The target was nitrate reductase from Bacillales, possibly a single domain of it.

Target sequence: MTNEQDLLQAVQKDPWMMDILATVRTLGLPDCWVCAGFVRSKVWDIQLGFNSRTPLADVDVIYYDPADLREETEKLLEARLRELDSTIPWSVKNQARMHTVNSLPPYNSSSDGMANFPETATALGLALTAQGELLLAAPHGISDVIGLVVRPSPRFSSDPYLQEVYTQRITKKNWQAVWPQLRIITAP

Starting minibinder: MKAELEDKKVKVELDNGEIIELEATDFIRISSKNIAQQVEKDLIIVIKKGKVFVWPNIRRIKQ

Backbone model:
């Protein structure tokens, strides 16, 4: 895998991922993406030549709706997704409210929320259009995820406090236990 | 609410006892094989793998 077209083709050929994307599409949510580990783990599994999927602790669905910031709406949407597929560990978060949770300035879109994820390799999302087309959101590009580089996003590399949050997160995640070829970039 | 798919028809029984009947073939496919959707009145109706799911359209979903 060397480019965005290769990534999209790999996802298109994955019935499990395509079923998840189509299931999420039925919610009709504004600016809605399946993101983070859903995309990242697929790319890393391919780059390491794995024959089977690395299990995910969650499947992260994000959307952007400033007209309804209630957490109860997120829980309702999770319940609807569980009715459609109870085998998926669904997580639904409205990016329009996440600034109150993570103490950052308000986001303007789901892509803006993704851009502030801790790693560039995590700042990735996939969506399925009403016409069945697969879309990729990559606010920091895909070079790091394809290259097996774990690097703080610009937000998490610009401030010593956020650098420490990144460092603690990478230590806790322990991704090299699954993907040993990963190169972890430490903050200064 | 209750819904079922039989003989290419989707029947939805509302809480007030009213029955809405739709042609399954009119649903908009979201996946070529497994998932189709229709928005009818204030309802969202999904067919997935031959099963029917219904809930209120509390969001402004467009097909």
């Amino acid at each position: 895998m060397t480019n965005e077209q290769d990534l999209l083709q790999a996802v298109q050929k994955d019935p499990w991922m395509m079923d998840i994307l189509a299931t999420v599409r039925t919610l009709g949510l504004p600016d809605c993406w399946v993101c983070a580990g859903f995309v990242r783990s697929k790319v890393w599994d391919i780059q390491l030549g794995f024959n089977s999927r690395t299990p995910l602790a969650d499947v992260d669905v994000i959307y952007y709706d400033p007209a309804d910031l209630r957490e109860e709406t997120e829980k309702l949407l999770e319940a609807r997704l569980r009715e459609l597929d109870s085998t998926i560990p669904w997580s639904v978060k409205n990016q329009a409210r996440m600034h109150t949770v993570n103490s950052l300035p308000p986001y303007n879109s789901s892509s803006d929320g993704m851009a502030n994820f801790p790693e560039t390799a995590t700042a990735l999302g996939l969506a399925l259009t009403a016409q069945g087309e697969l879309l990729l959101a990559a606010p920091h590009g895909i070079s790091d995820v394809i290259g097996l580089v774990v690097r703080p996003s610009p937000r998490f590399s610009s401030d010593p406090y956020l650098q420490e949050v990144y460092t603690q997160r990478i230590t806790k995640k322990n991704w090299q236990a699954v993907w040993p070829q990963l190169r972890i970039i430490t903050a200064p | 609410m209750k819904a079922e798919l039989e003989d290419k028809k989707v029947k939805v029984e509302l809480d007030n006892g009213e029955i809405i009947e739709l042609e399954a073939t009119d649903f908009i496919r979201i996946s070529s094989k497994n998932i189709a959707q229709q928005v009818e009145k204030d309802l969202i109706i999904v067919i997935k793998k031959g099963k029917v799911f219904v809930w209120p359209n509390i969001r402004r979903i467009k097909q």

Nothing was measured in the lab, so every structure and outcome here is a computed prediction.

Design 1 mutated the binder from I to V at positions 30 and 61. It ranked far worse than the starting design, the initial reference, and could not be placed reliably on the target. I30 had packed against target A22 and R25, while I61 had no lasting contact. Each mutation removed just one methyl group, and the contacts did not explain so large a drop.

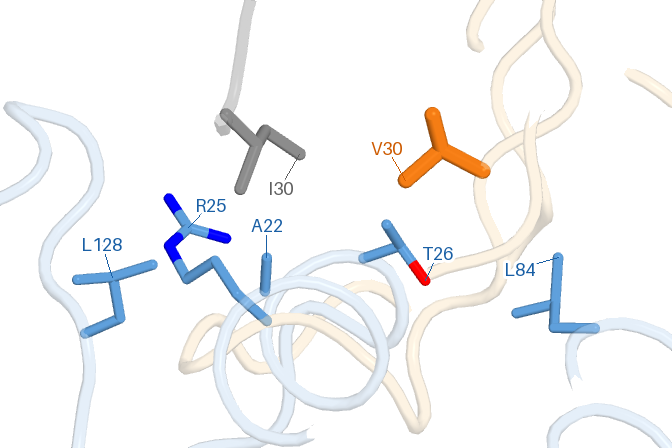
I to V at position 30, overlaid on the reference pose near target A22, R25 and T26, with the old side chain gray, the new one orange and target residues blue. Each close-up shows one of several predicted models, with close polar atoms joined by dashes; the text counts only contacts that most of the models share.

Design 2 changed I to L at position 44, in a strand, and R to I at position 59, in a loop. Predicted affinity fell sharply, and the binding pose became uncertain. I44 had only grazed target T26, and R59 target P30, so these light contacts offered little explanation.

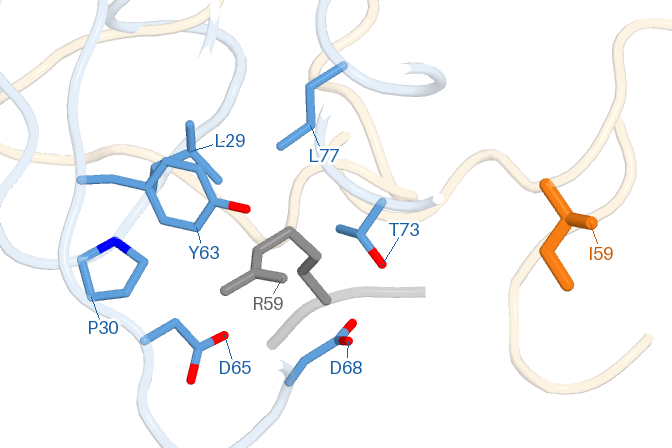
R to I at position 59, overlaid on the reference pose near target L29, P30 and D65.

Design 3 combined I to M at position 30, I to V at 35, W to F at 55 and R to F at 59. It ranked far worse, with no dependable pose. In the reference, I30 and I35 had both covered target A22, and W55 had rested on target R80 and L84. Contacts with two target helices were altered at once, and no single mutation could be blamed.

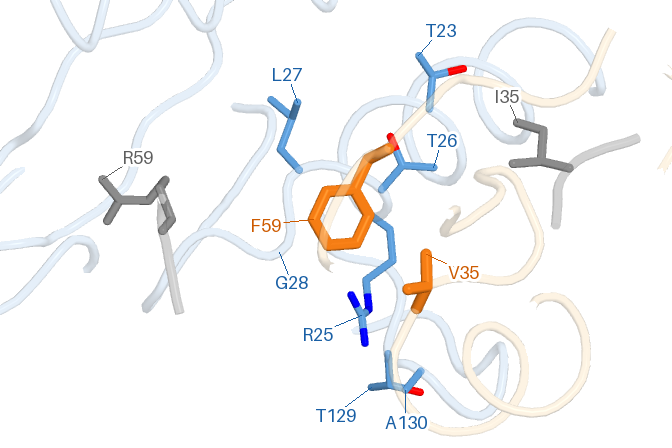
R to F at position 59 and I to V at 35, overlaid on the reference pose near target T23, T26 and L27.

Design 4 carried I to L at position 35, Q to P at 37, I to E at 58 and I to L at 61. Predicted affinity fell. The binder shifted, losing the contact of position 35 with target A22, the hydrogen bond from Q37 to the target T26 backbone, and the packing of I30. Binder F27 and R29 moved onto that helix instead, and E58 formed a salt bridge with target R80, but these gains apparently did not compensate.

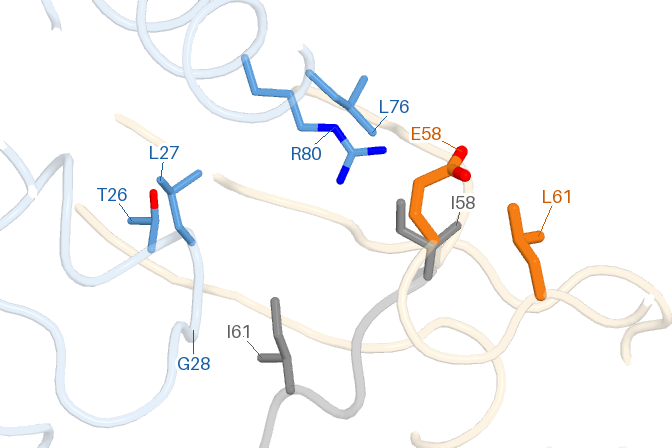
I to E at position 58 and I to L at 61, with target G28, L76 and R80.

Design 5 changed Q to T at position 37 and W to Q at 55. It ranked far below the reference, and its placement was unresolved. Threonine may have been too short to reach the target T26 backbone, and glutamine offered little to replace the broad ring lying on target R80 and L84.

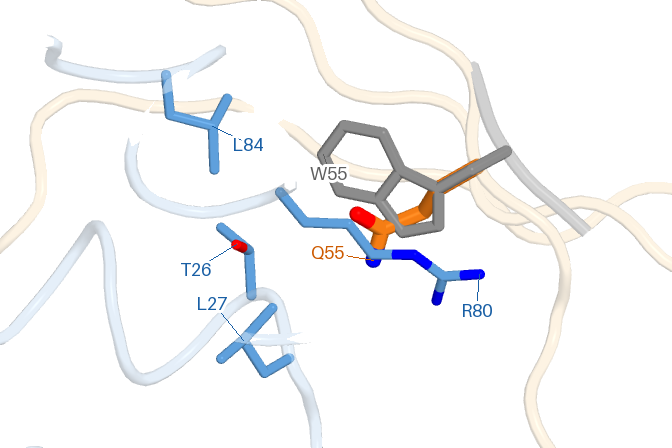
W to Q at position 55, overlaid on the reference pose near target L27, R80 and L84.

Design 6 introduced I to P at position 35 and Q to L at 37. A steep fall in predicted affinity followed, with no credible pose. Leucine could not make the side-chain hydrogen bond of Q37, and proline, lacking a backbone NH, may have disrupted the strand that faced target A22.

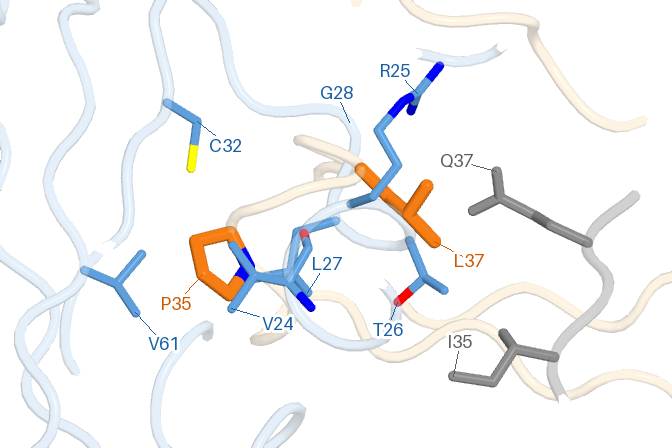
I to P at position 35 and Q to L at 37, overlaid on the reference pose near target R25, T26 and L27.

Design 7 changed S to G at position 31 and Q to M at 38. It ranked better and became the reference. S31 had brushed target A22, whereas G31 lay lightly against target M18, L128 and G132. Position 38 made no lasting contact in either form. Glycine may have let the loop settle more comfortably, though the two mutations were not tested separately.

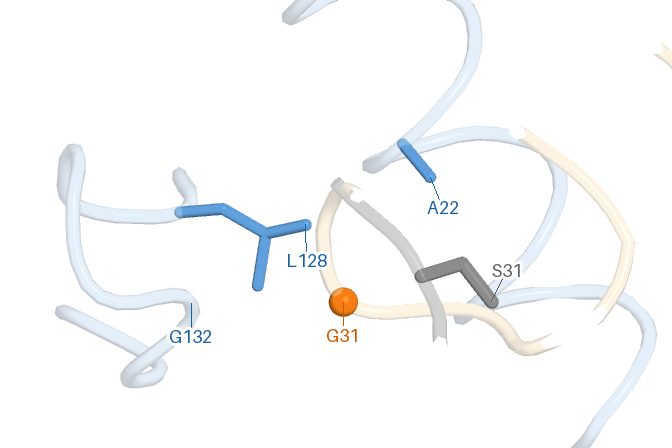
S to G at position 31, with target A22, L128 and G132.

Design 8 changed W to F at position 55 and R to F at 59. Predicted affinity rose greatly, and this became the reference. F55 gave up the hydrogen bond that W55 had been making to target E83, but kept R80 and L84 and added L27. R59 had by then been touching target L29 and pairing with D65; F59 traded the salt bridge for packing across L29, P30 and L77. Binder I44 also reached target L27, while Q37 lost its packing on T26.

This largely hydrophobic patch appeared to reward nonpolar rings more than polar bonds. Both mutations had been part of design 3, so the other changes there, or the absence of G31 and M38, had evidently mattered.

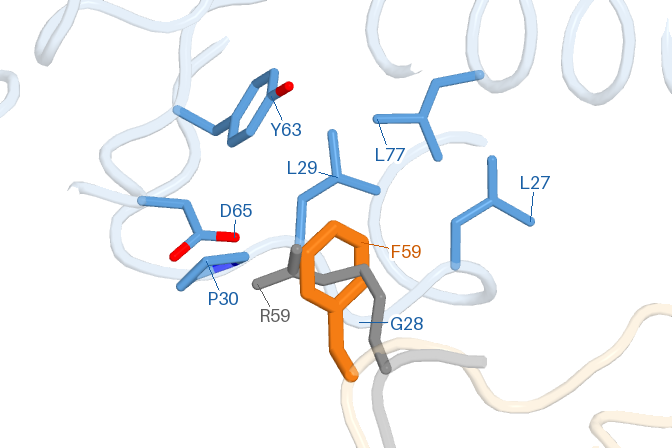
R to F at position 59, with target L29, P30, D65 and L77.

Design 9 made S to F at position 32 and F to Y at 53. The ranking was far worse, and no pose could be trusted. Phenylalanine removed the hydroxyl with which S32 had bonded to target D19. Tyrosine added one to a ring that had packed on target E83 and L84. Either could have been responsible.

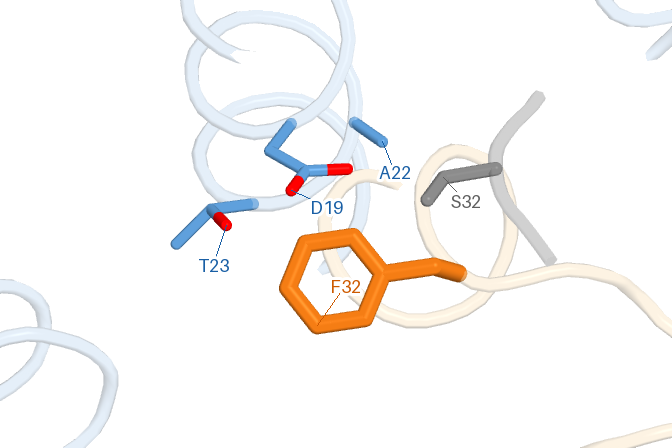
S to F at position 32, overlaid on the reference pose near target D19, A22 and T23.

Design 10 changed F to K at position 55 and F to M at 59. Predicted affinity dropped heavily, leaving the binder without a well-defined position. Both rings were gone, and a charged lysine was probably a poor substitute between target L27 and L84, beside the positive R80.

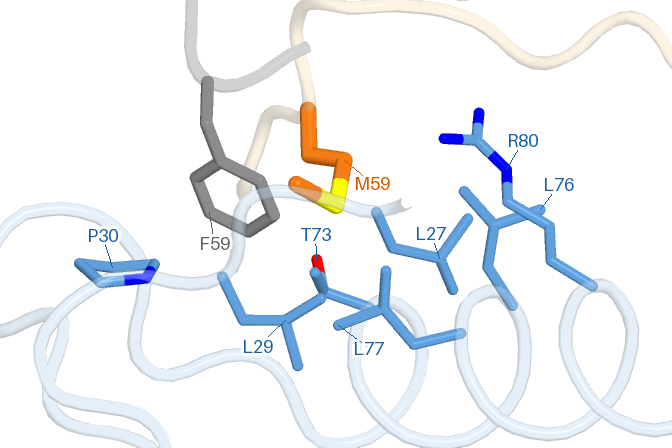
F to M at position 59, overlaid on the reference pose near target L29, P30 and L77.

Design 11 combined K to R at position 11, I to A at 30, I to V at 35 and P to E at 56. It ranked better, and all four mutations were carried into the new reference. A30 kept target R25 and exchanged A22 for A130, while V35 kept A22 and let go of T23. E56 preserved the backbone hydrogen bond to target R80, and position 11 stayed out of contact. Binder N34 gained a hydrogen bond to target D19, and Q37 packed on T26 again. Smaller side chains may have seated this edge better, but no mutation was isolated.

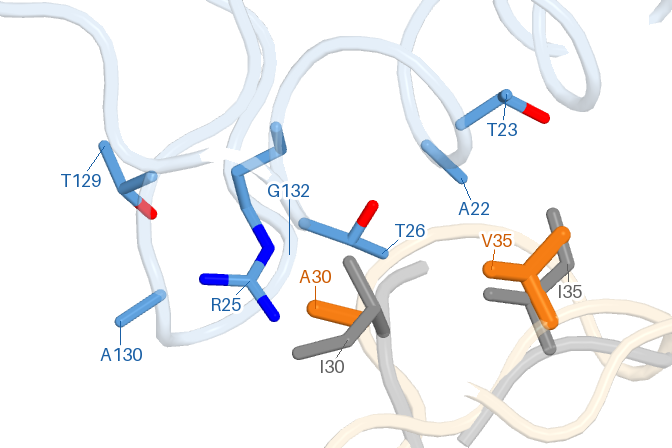
I to A at position 30 and I to V at 35, with target A22, R25 and A130.

Design 12 changed F to A at position 55 and I to L at 58. It ranked far worse. A55 reached only target R80, losing L27 and L84, and binder I44 and A30 lost their packing on target L27 and R25. L58 packed on target R80 and Q37 bonded to target R25, but the uncovered leucines probably counted for more.

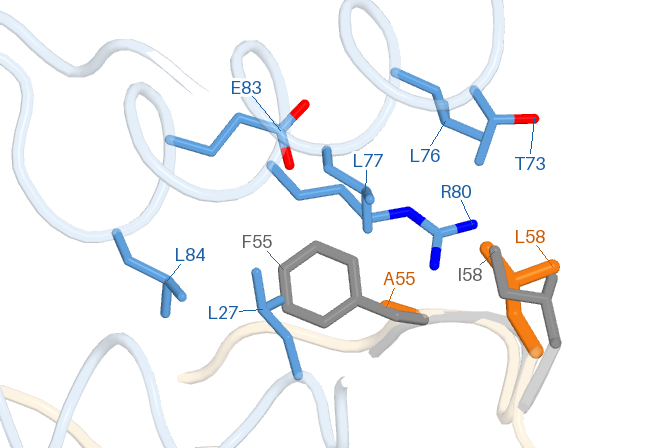
F to A at position 55 and I to L at 58, with target L27, R80 and L84.

Design 13 paired I to L at position 58 with F to I at 59. The fall in predicted affinity was large. L58 packed on target L76, L77 and R80, which I58 had only skimmed. However, of the four target residues under F59 (L29, P30, Y63 and L77), I59 held only P30. Binder A30, F55 and I61 also lost target R25, L27 and G28, respectively, suggesting that the ring had helped seat the wider interface.

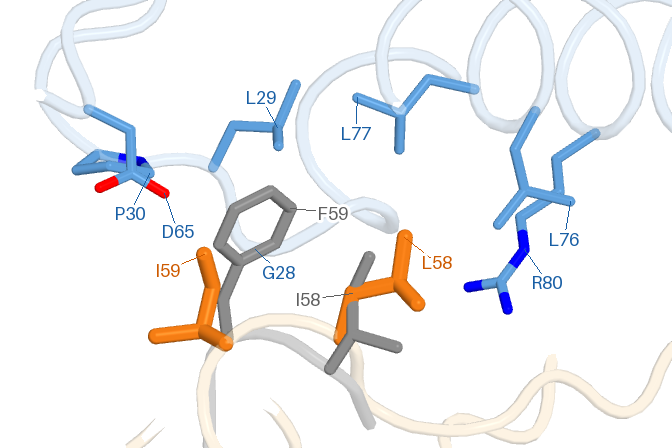
F to I at position 59 and I to L at 58, with target L29, P30 and L77.

Design 14 carried A to F at position 30, F to M at 53, F to L at 55 and I to E at 58. It came out far worse than the reference. F30 added packing on target A22 and T26, and E58 paired with target R80. But M53 lost target E83, L55 lost target L27 and L84, and binder I44, F59 and I61 each shed a contact. The gains apparently could not offset looser packing around the two replaced rings.

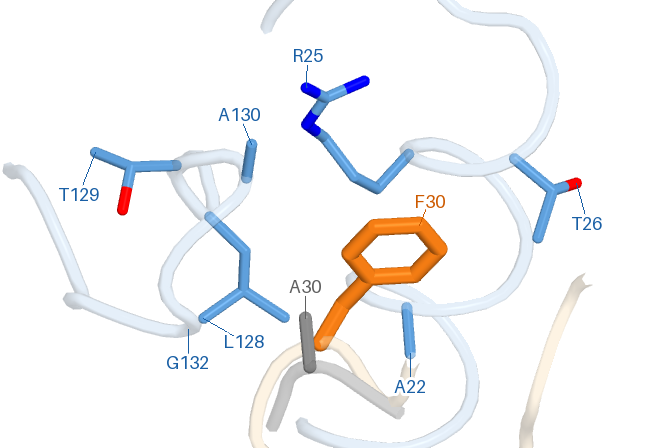
A to F at position 30, with target A22, R25, T26 and A130.

Design 15 changed G to A at position 31, K to R at 48, I to P at 58 and F to L at 59. Predicted affinity fell a long way. A31 packed on target L128 and G132, R48 kept the contacts of K48 and added a salt bridge to target D19, and P58 made only glancing contact. L59 lost target Y63 and L77, while binder F55 and I61 slipped off target L27 and G28. Again, extra contacts elsewhere did not appear to make up for losses around position 59.

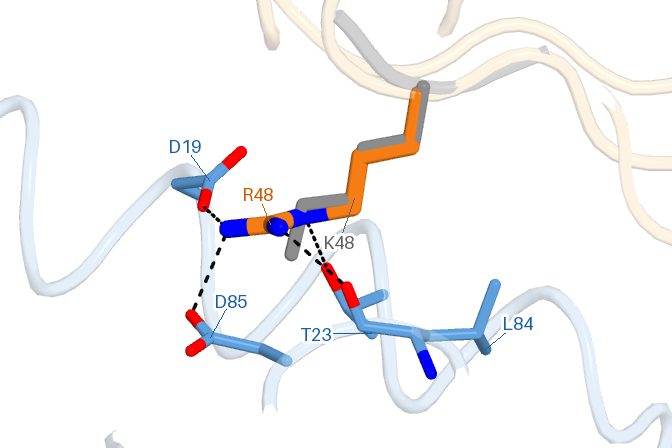
K to R at position 48, with target D19, T23, L84 and D85.

Design 16 made F to Y at position 55 and F to I at 59. It ranked worse. Y55 hydrogen-bonded to target E83 but left L27, much like the earlier tryptophan. I59 kept target L29 and P30 but not Y63 or L77. Binder I58 picked up target L77, while I44 and I61 lost target L27 and G28. Reduced hydrophobic coverage was the likely cost.

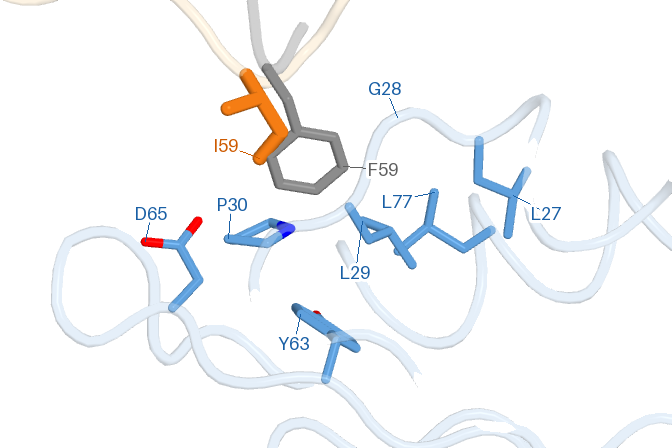
F to I at position 59, with target L29, P30, Y63 and L77.

Design 17 changed Q to P at position 37 and V to L at 46. Predicted affinity fell steeply, and no convincing pose emerged. Both strand residues had packed on target T26, with V46 also touching L84. Proline removed the hydrogen bond of Q37, and the larger leucine may have crowded the space between the two target helices.

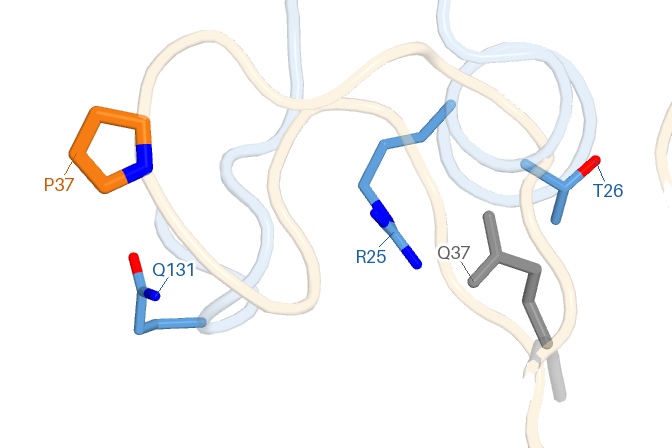
Q to P at position 37, overlaid on the reference pose near target R25 and T26.

Design 11 was the best overall, retaining the mutations of designs 7 and 8. It ranked far better than the start and had a confidently predicted interface.

Final sequence: MKAELEDKKVRVELDNGEIIELEATDFIRAGSKNVAQMVEKDLIIVIKKGKVFVFENIFRIKQ

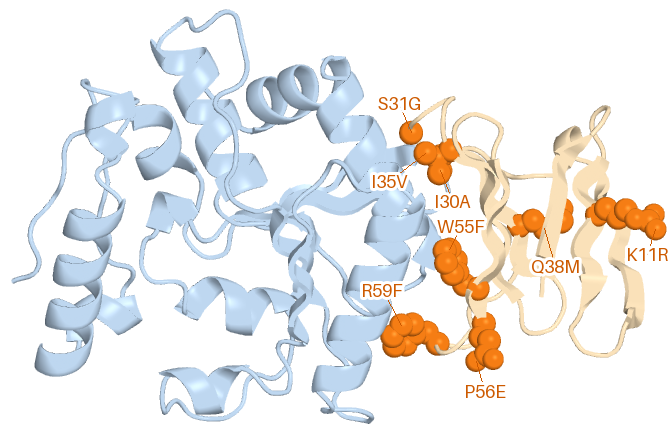
The final complex, with the target pale blue, the binder pale orange and side chains that differ from the start as orange spheres.

The predictions favored, above all, phenylalanine at binder positions 55 and 59, the first covering target L27, R80 and L84 and the second L29, P30, Y63 and L77. Binder I44, V46, F53 and I61 extended this nonpolar face. Along the target helix holding A22 and R25, the favored combination was small side chains: binder A30, G31 and V35. Polar anchors came from binder S32 and N34 to target D19, Q37 to the target T26 backbone, K48 to target T23, D85 and the L84 backbone, and the backbone at position 56 to target R80.

The predictions argued against replacing either ring once both were in place, removing Q37, putting proline at 35 or 37, or giving up hydrophobic coverage for an extra salt bridge or hydrogen bond. Since every design changed several residues, these preferences applied to combinations more firmly than to single mutations.